Mutations in a nanobody modelled against the RNA chaperone Hfq

A glutamine at the start of a β-strand, just beyond a short glycine-rich loop, marked the site on the target, Hfq from a Planctomycetota bacterium. Around it lay acidic side chains and a patch of valine and leucine. Every structure and every statement about binding here came from prediction, and nothing was measured.

Target sequence: MGTLPALKVFEEEISQLKKQVEGIRKKMKAAGPGPASADILNRYVGKRVAFALRNGQEVAATLVEHDRYNCLVETGDGQMVLLKHAIDTVKPLE

Starting nanobody: QVQLQESGGGLVQAGGSLRLSCAASGTTVSTNNSGWYRQAPGKEREFVATILTDGRTVYADSVKGRFTISRDNAKNTVYLQMNSLKPEDTAVYYCAVTLTSRGYETYWGQGTQVTVSS

Predicted starting complex, target first:
């Protein structure tokens, strides 16, 4: 009915983590393109998928983009960011 | 305060075209993600298209190749060009803007009716 509270909490945590990660990335400099360029999730960009989260929730959404740590997704309630470490499985929806 | 006003909806024959507009105030569309969603009677609202701050676009499979999202930063307006319309495109279309600087909070317009007759 309304917005899932756990997803809102994830959105806030992701914003804080992105700020911290940016600082670390500048220090480390790329050792190469890293896992994101070869990430299997690339094949699902633009596709509707089901994300099974480790907290037991399932989110059906269109994958918009992703980086090393995060997925930006589209739902009927707008955009949200899912942390990759909080995702158990990704299943394509046809 | 963020306000979004859709326009351009109406009745059109199958195979026809419509262009929806979403005029924004209280925020800037060029620095936020903007999108279109739709809700047919008895169905949940579904994603249609989004345009990201860097200009990349993503579409739902059901509209890919037929719909084009764009924006005019000078007019602070987002557009949805809808071609090759089908009766199943009949819905209320909503504009949305997601403020990335505010934890991806999403603001919605009031909606505009699109009806595609066979």

Residues were numbered sequentially along each chain, without an antibody numbering scheme. The glutamine, target Gln79, met nanobody CDR1 and CDR3, while CDR2 lay against target Val64, Glu65 and Glu74. Framework residues covered target Thr62 and the stretch from Glu74 to Gly78. All mutations were in the nanobody, and each mutant was compared with the parent sequence, the best design up to that point.

The first mutant changed two CDR2 residues, Thr50 to Asp and Leu52 to Tyr. Thr50 had hydrogen-bonded to target Glu74, and Leu52 had rested against target Val64. Predicted affinity fell, and no reliable binding pose emerged. A carboxylate beside Glu74 could have been repelled, or the tyrosine could have been too bulky.

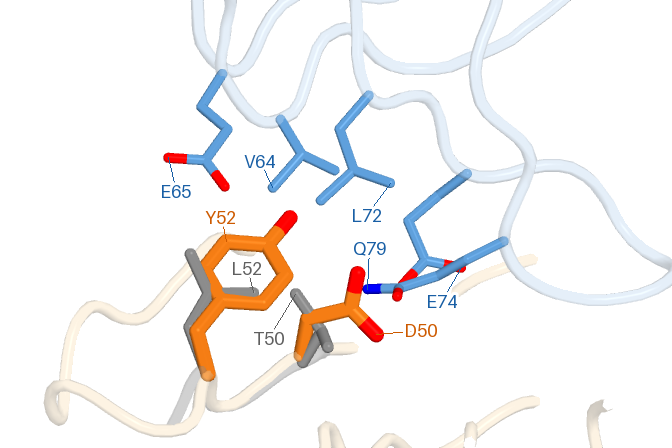
Thr50 to Asp and Leu52 to Tyr, overlaid on the parent pose near target Val64 and Glu74, with old side chains gray, new ones orange and target residues blue. These views use one predicted model apiece and draw its polar contacts as dashes; the text goes by what most predictions agree on, which may be fewer bonds.

Thr50 to Asn was paired with Thr98 to Pro, changing the partner of target Glu74 and a CDR3 residue that leaned on target Gln79. Predicted affinity was far lower, with no dependable model of the complex. Proline may have distorted the base of CDR3, although the asparagine could equally have been responsible.

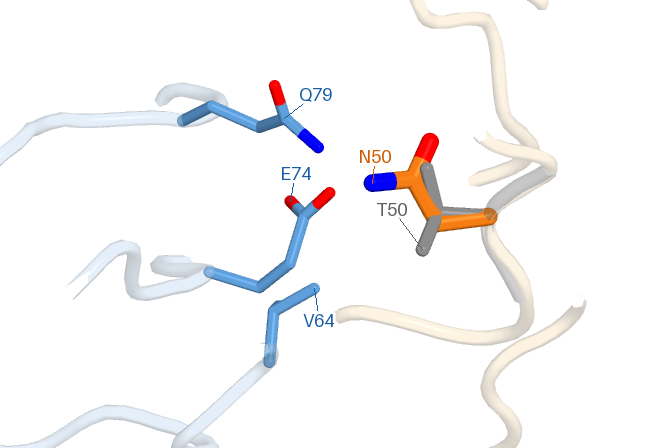
Thr50 to Asn, overlaid on the parent pose near target Val64, Glu74 and Gln79.

Another mutant combined Thr98 to Phe with Tyr104 to Arg in CDR3. The threonine had touched target Gln79, and the tyrosine had covered target Leu72 and Val81. Predicted affinity fell sharply, and the pose became uncertain. Crowding at Gln79 and a charge on the hydrophobic patch were both plausible causes.

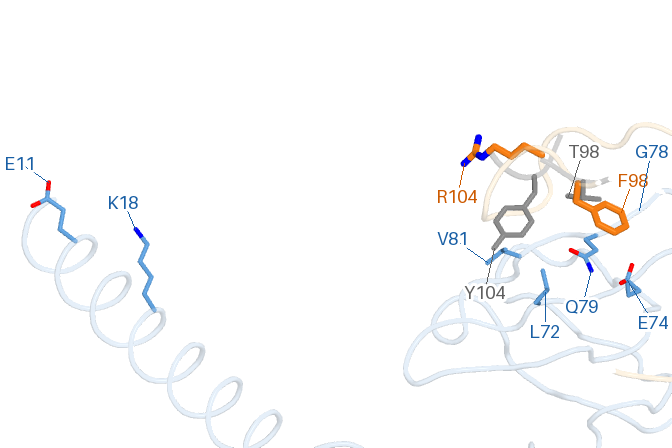
Thr98 to Phe and Tyr104 to Arg, with target Leu72, Gln79 and Val81.

Tyr104 to Asp, made alone, replaced the ring lying on target Leu72 and Val81. The mutant had lower predicted affinity and could not be placed with confidence. A short, charged side chain was probably a poor cover for these nonpolar residues.

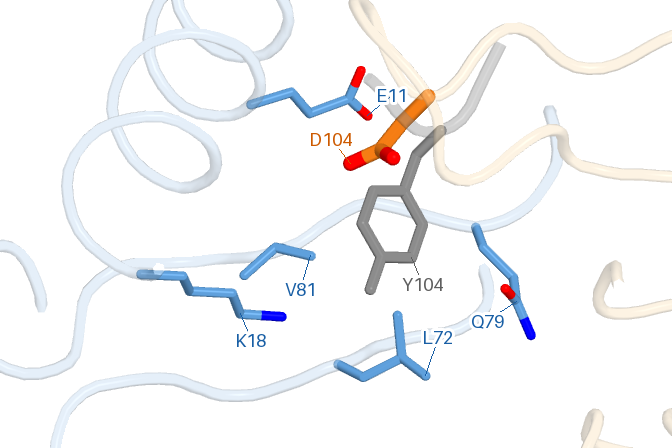
Tyr104 to Asp, overlaid on the parent pose near target Leu72 and Val81.

Leu52 to Glu altered a CDR2 contact with target Val64. A large fall in predicted affinity followed, leaving no trustworthy pose. Glutamate presumably gave up hydrophobic packing while bringing negative charge close to target Glu65.

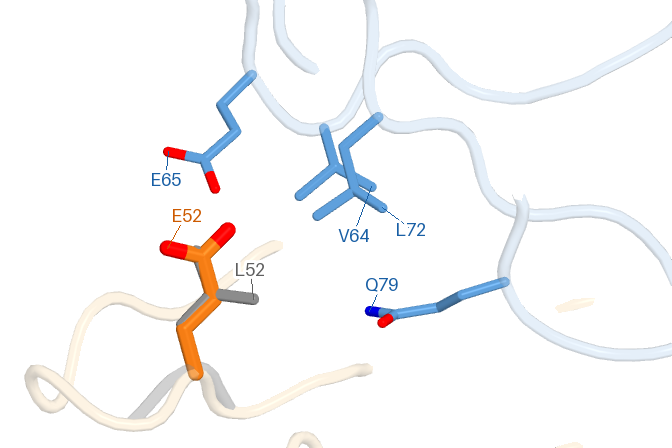
Leu52 to Glu, overlaid on the parent pose near target Val64 and Glu65.

Asn33 to Gly in CDR1 was tested with Arg56 to Ile in CDR2. Asn33 had hydrogen-bonded to target Gln79, and Arg56 had formed a salt bridge with target Glu65. Predicted affinity was much lower, and the model did not settle on a pose. Neither new side chain could supply the original polar interaction, so either loss may have mattered.

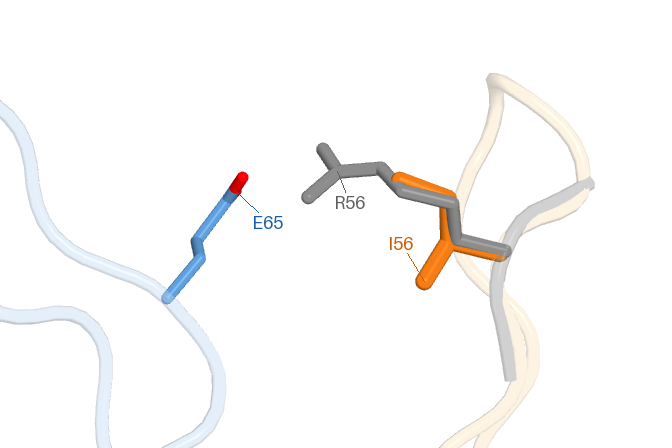
Arg56 to Ile, overlaid on the parent pose near target Glu65.

Asn33 to Asp, at the same contact with target Gln79, was accompanied by Val58 to Ile, where CDR2 pressed on target Val64. Predicted affinity fell steeply, and no credible pose was found. Aspartate lacked the amide's hydrogen-bond donor and added charge near an acidic surface, but strain from the larger isoleucine could not be excluded.

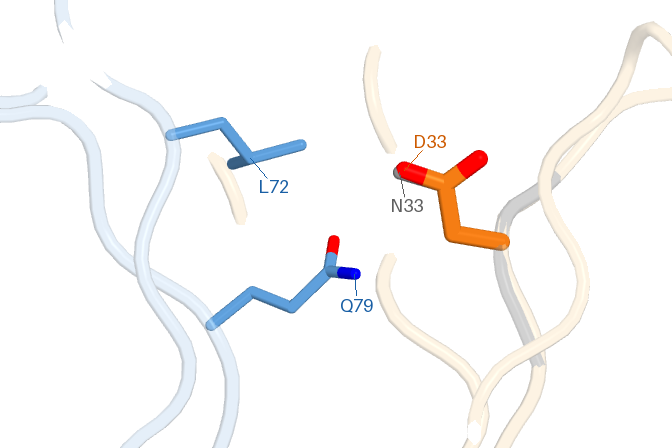
Asn33 to Asp, overlaid on the parent pose near target Leu72 and Gln79.

Arg102 to Lys exchanged basic residues at a CDR3 position with no persistent target contact. Predicted affinity rose, and this mutant became the parent sequence. The lysine also stayed clear of the target, so contacts did not explain the gain.

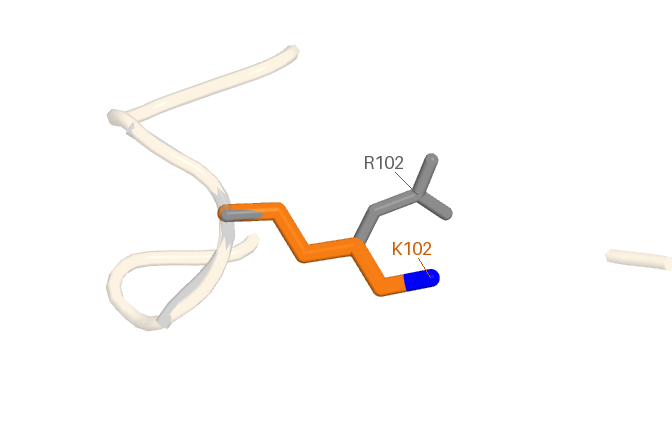
Arg102 to Lys, with no target residue close enough to draw.

Thr100 to Ile and Thr106 to Ser were made together in CDR3. Thr100 had no regular partner, and Thr106 only grazed target Gly78 and Gln79. Predicted affinity was higher, and both mutations were carried forward. Contacts at both positions were essentially unchanged, leaving an effect on loop shape as one untested explanation.

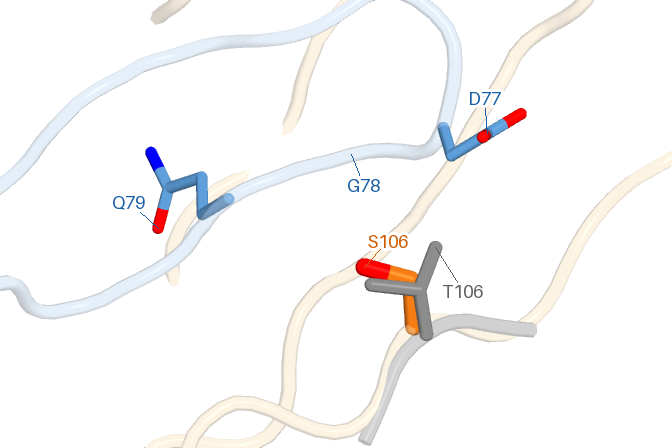
Thr106 to Ser, with target Asp77, Gly78 and Gln79.

Thr98 to His was combined with Glu105 to Lys. Thr98 had rested on target Gln79, whereas Glu105, also in CDR3, had made no lasting contact. With this pair, predicted affinity rose, and both entered the parent sequence. His98 lay against target Gly78 as well as Gln79, nanobody Tyr104 now reached Gln79 too, and Lys105 remained free. Either the added packing or the charge reversal near an acidic site may have helped.

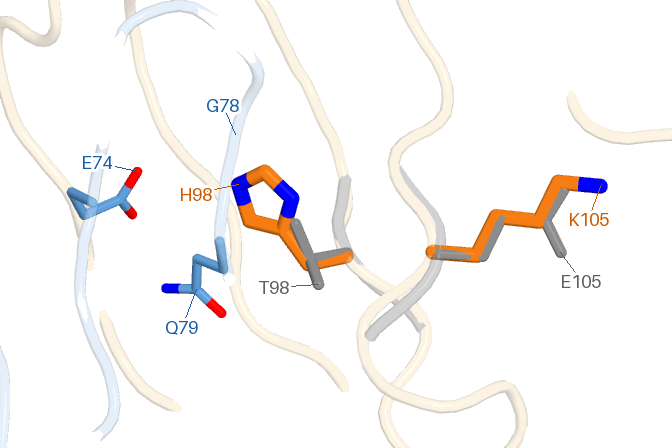
Thr98 to His and Glu105 to Lys, with the earlier nanobody overlaid on the new pose, near target Glu74, Gly78 and Gln79.

Tyr104 to His changed the ring that now spanned target Leu72, Gln79 and Val81. Predicted affinity was lower. Histidine kept the first two contacts but lost Val81, suggesting that, as with aspartate, a smaller and more polar side chain covered too little of the patch.

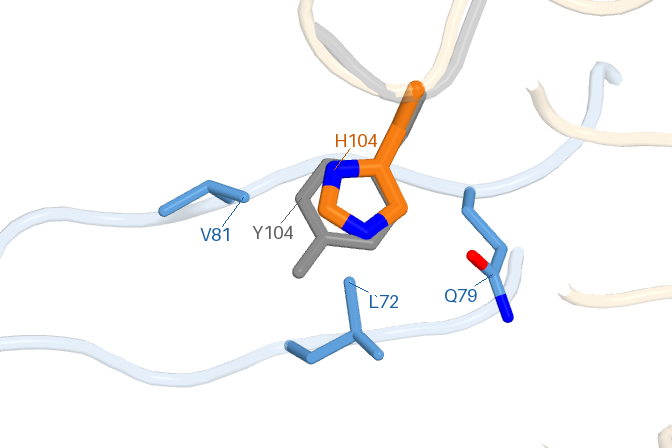
Tyr104 to His, with target Leu72, Gln79 and Val81.

In the mutant carrying Arg56 to His, the CDR2 salt-bridge partner of target Glu65 was replaced. Predicted affinity fell. The histidine merely brushed target Val64, probably being too short and too weakly basic to pair with the glutamate.

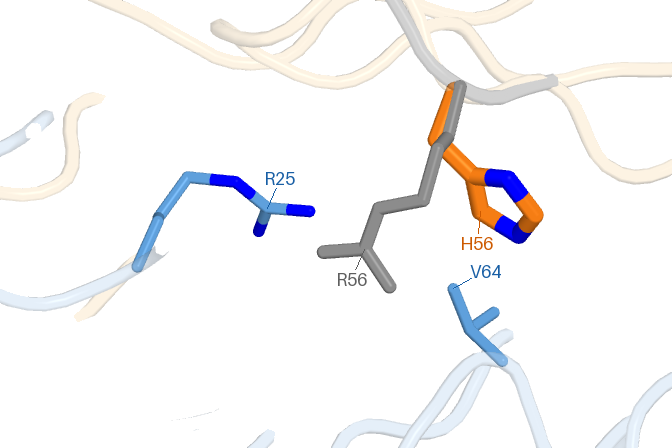
Arg56 to His, with the parent overlaid on the new pose, near target Arg25 and Val64.

Ser106 to Gly removed a CDR3 side chain that skimmed target Asp77, Gly78 and Gln79. Predicted affinity was about the same, and the parent sequence was retained. Glycine made no consistent contact, while nanobody His98 gained a hydrogen bond to the Gln79 backbone. The serine's contacts apparently contributed little, or the new bond offset their loss.

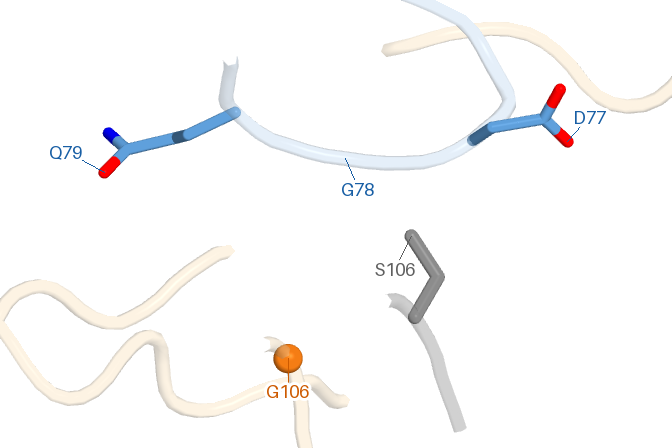
Ser106 to Gly, with target Asp77, Gly78 and Gln79.

Asn33 to Tyr and Tyr104 to Arg changed two neighbors of target Gln79, the first hydrogen-bonded to it and the second also lying on Leu72 and Val81. Predicted affinity was far lower, and no pose could be assigned reliably. Arginine may again have suited the nonpolar patch poorly, but it was never tested alone, and a ring at position 33 could have crowded the glutamine.

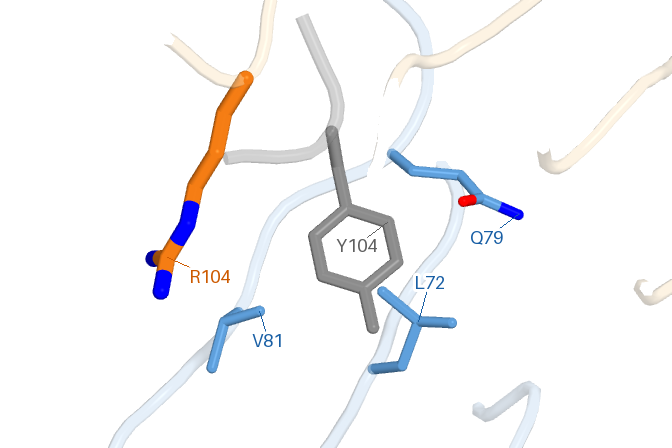
Tyr104 to Arg, overlaid on the parent pose near target Leu72, Gln79 and Val81.

Asn33 to Leu came with Val58 to Gln, altering the hydrogen bond to target Gln79 and the packing against target Val64. The fall in predicted affinity was large, and the binding mode was unresolved. A polar contact had become nonpolar and a nonpolar one polar, and either mismatch might have sufficed.

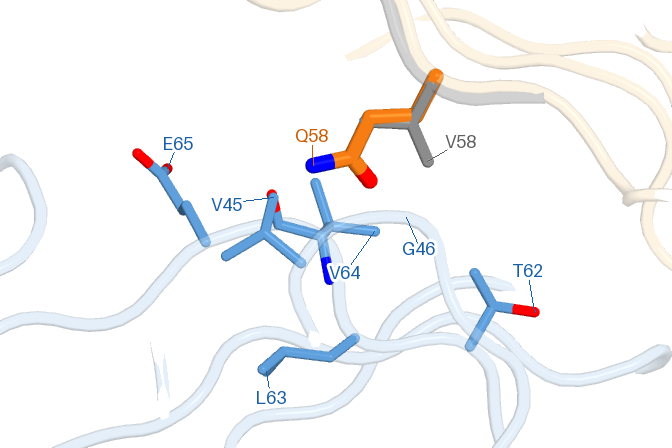
Val58 to Gln, overlaid on the parent pose near target Thr62, Val64 and Glu65.

His98 to Ser replaced the CDR3 ring resting on target Gly78 and Gln79. Predicted affinity barely moved, and histidine was kept. Serine touched Gln79 and hydrogen-bonded to it, but the Gly78 contact disappeared, as did a hydrogen bond that nanobody Thr50 had by then formed with Gln79. These changes may have balanced, and the ring appeared dispensable.

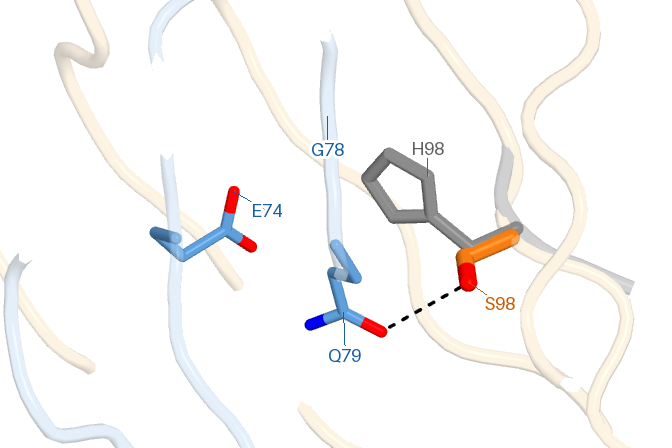
His98 to Ser, with target Glu74, Gly78 and Gln79.

Leu52 to Phe enlarged a CDR2 side chain seated on target Val64. The result was lower predicted affinity. Phenylalanine reached both Val64 and Glu65, but nanobody Asn33 lost its packing against target Gln79. Together with the glutamate mutant, this suggested that the position needed moderate size as well as hydrophobicity.

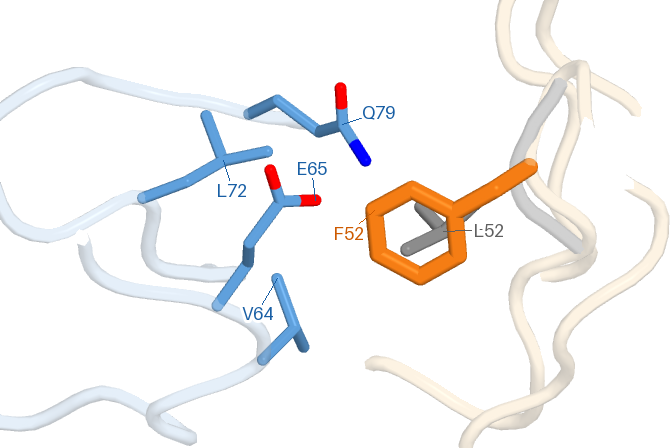
Leu52 to Phe, with target Val64, Glu65 and Gln79.

Arg56 to Tyr put an aromatic residue in place of the one paired with target Glu65. Predicted affinity fell markedly. Tyrosine made only glancing contact with target Val45, Val64 and Glu65. As with histidine, loss of the salt bridge was the likely cause.

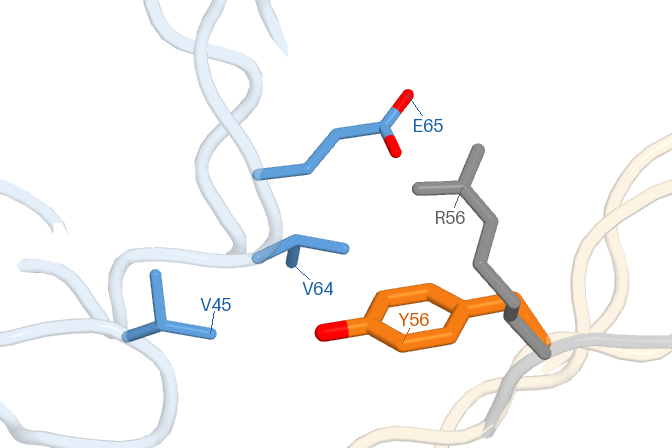
Arg56 to Tyr, with the parent overlaid on the new pose, near target Val45, Val64 and Glu65.

The best design overall carried five mutations, all in CDR3: Thr98 to His, Thr100 to Ile, Arg102 to Lys, Glu105 to Lys and Thr106 to Ser. Its predicted affinity was much higher than that of the starting nanobody, and its interface was modelled with moderate confidence.

Final nanobody: QVQLQESGGGLVQAGGSLRLSCAASGTTVSTNNSGWYRQAPGKEREFVATILTDGRTVYADSVKGRFTISRDNAKNTVYLQMNSLKPEDTAVYYCAVHLISKGYKSYWGQGTQVTVSS

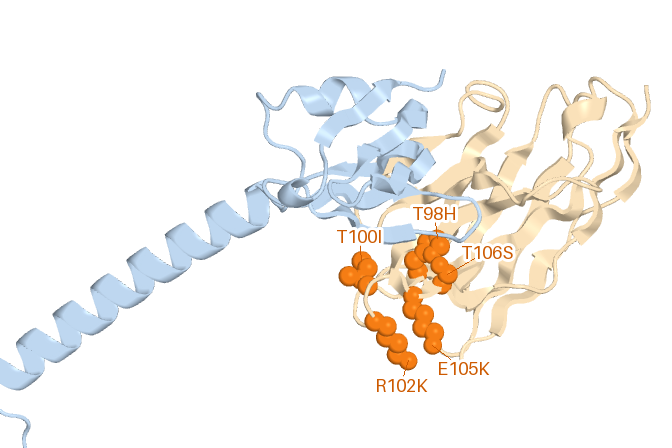
The final complex, with the target pale blue, the nanobody pale orange and side chains that differ from the start as orange spheres.

The predictions favored a nanobody with a large aromatic side chain at position 104 over target Leu72 and Val81, a medium aliphatic one at 52 on target Val64, and a long basic one at 56 for target Glu65. Position 98, beside target Gln79, accepted histidine or serine. Asn33, bonded to target Gln79, Thr50, bonded to target Glu74 and Gln79, and Val58, on target Val64, also appeared worth keeping, although they were changed only in double mutants. Unvaried framework residues completed the interface: Tyr37 and Phe47 at target Glu74, Arg45 and Trp108 on the Gly76 to Gly78 loop, and Lys64 at the backbone of target Gly46.

The gains in predicted affinity came from CDR3 positions that mostly made little or no contact, with the main contacts preserved. The predictions argued against acidic residues at the hydrophobic contacts, a smaller ring at 104, a bulkier side chain at 52 and any loss of the positive charge at 56.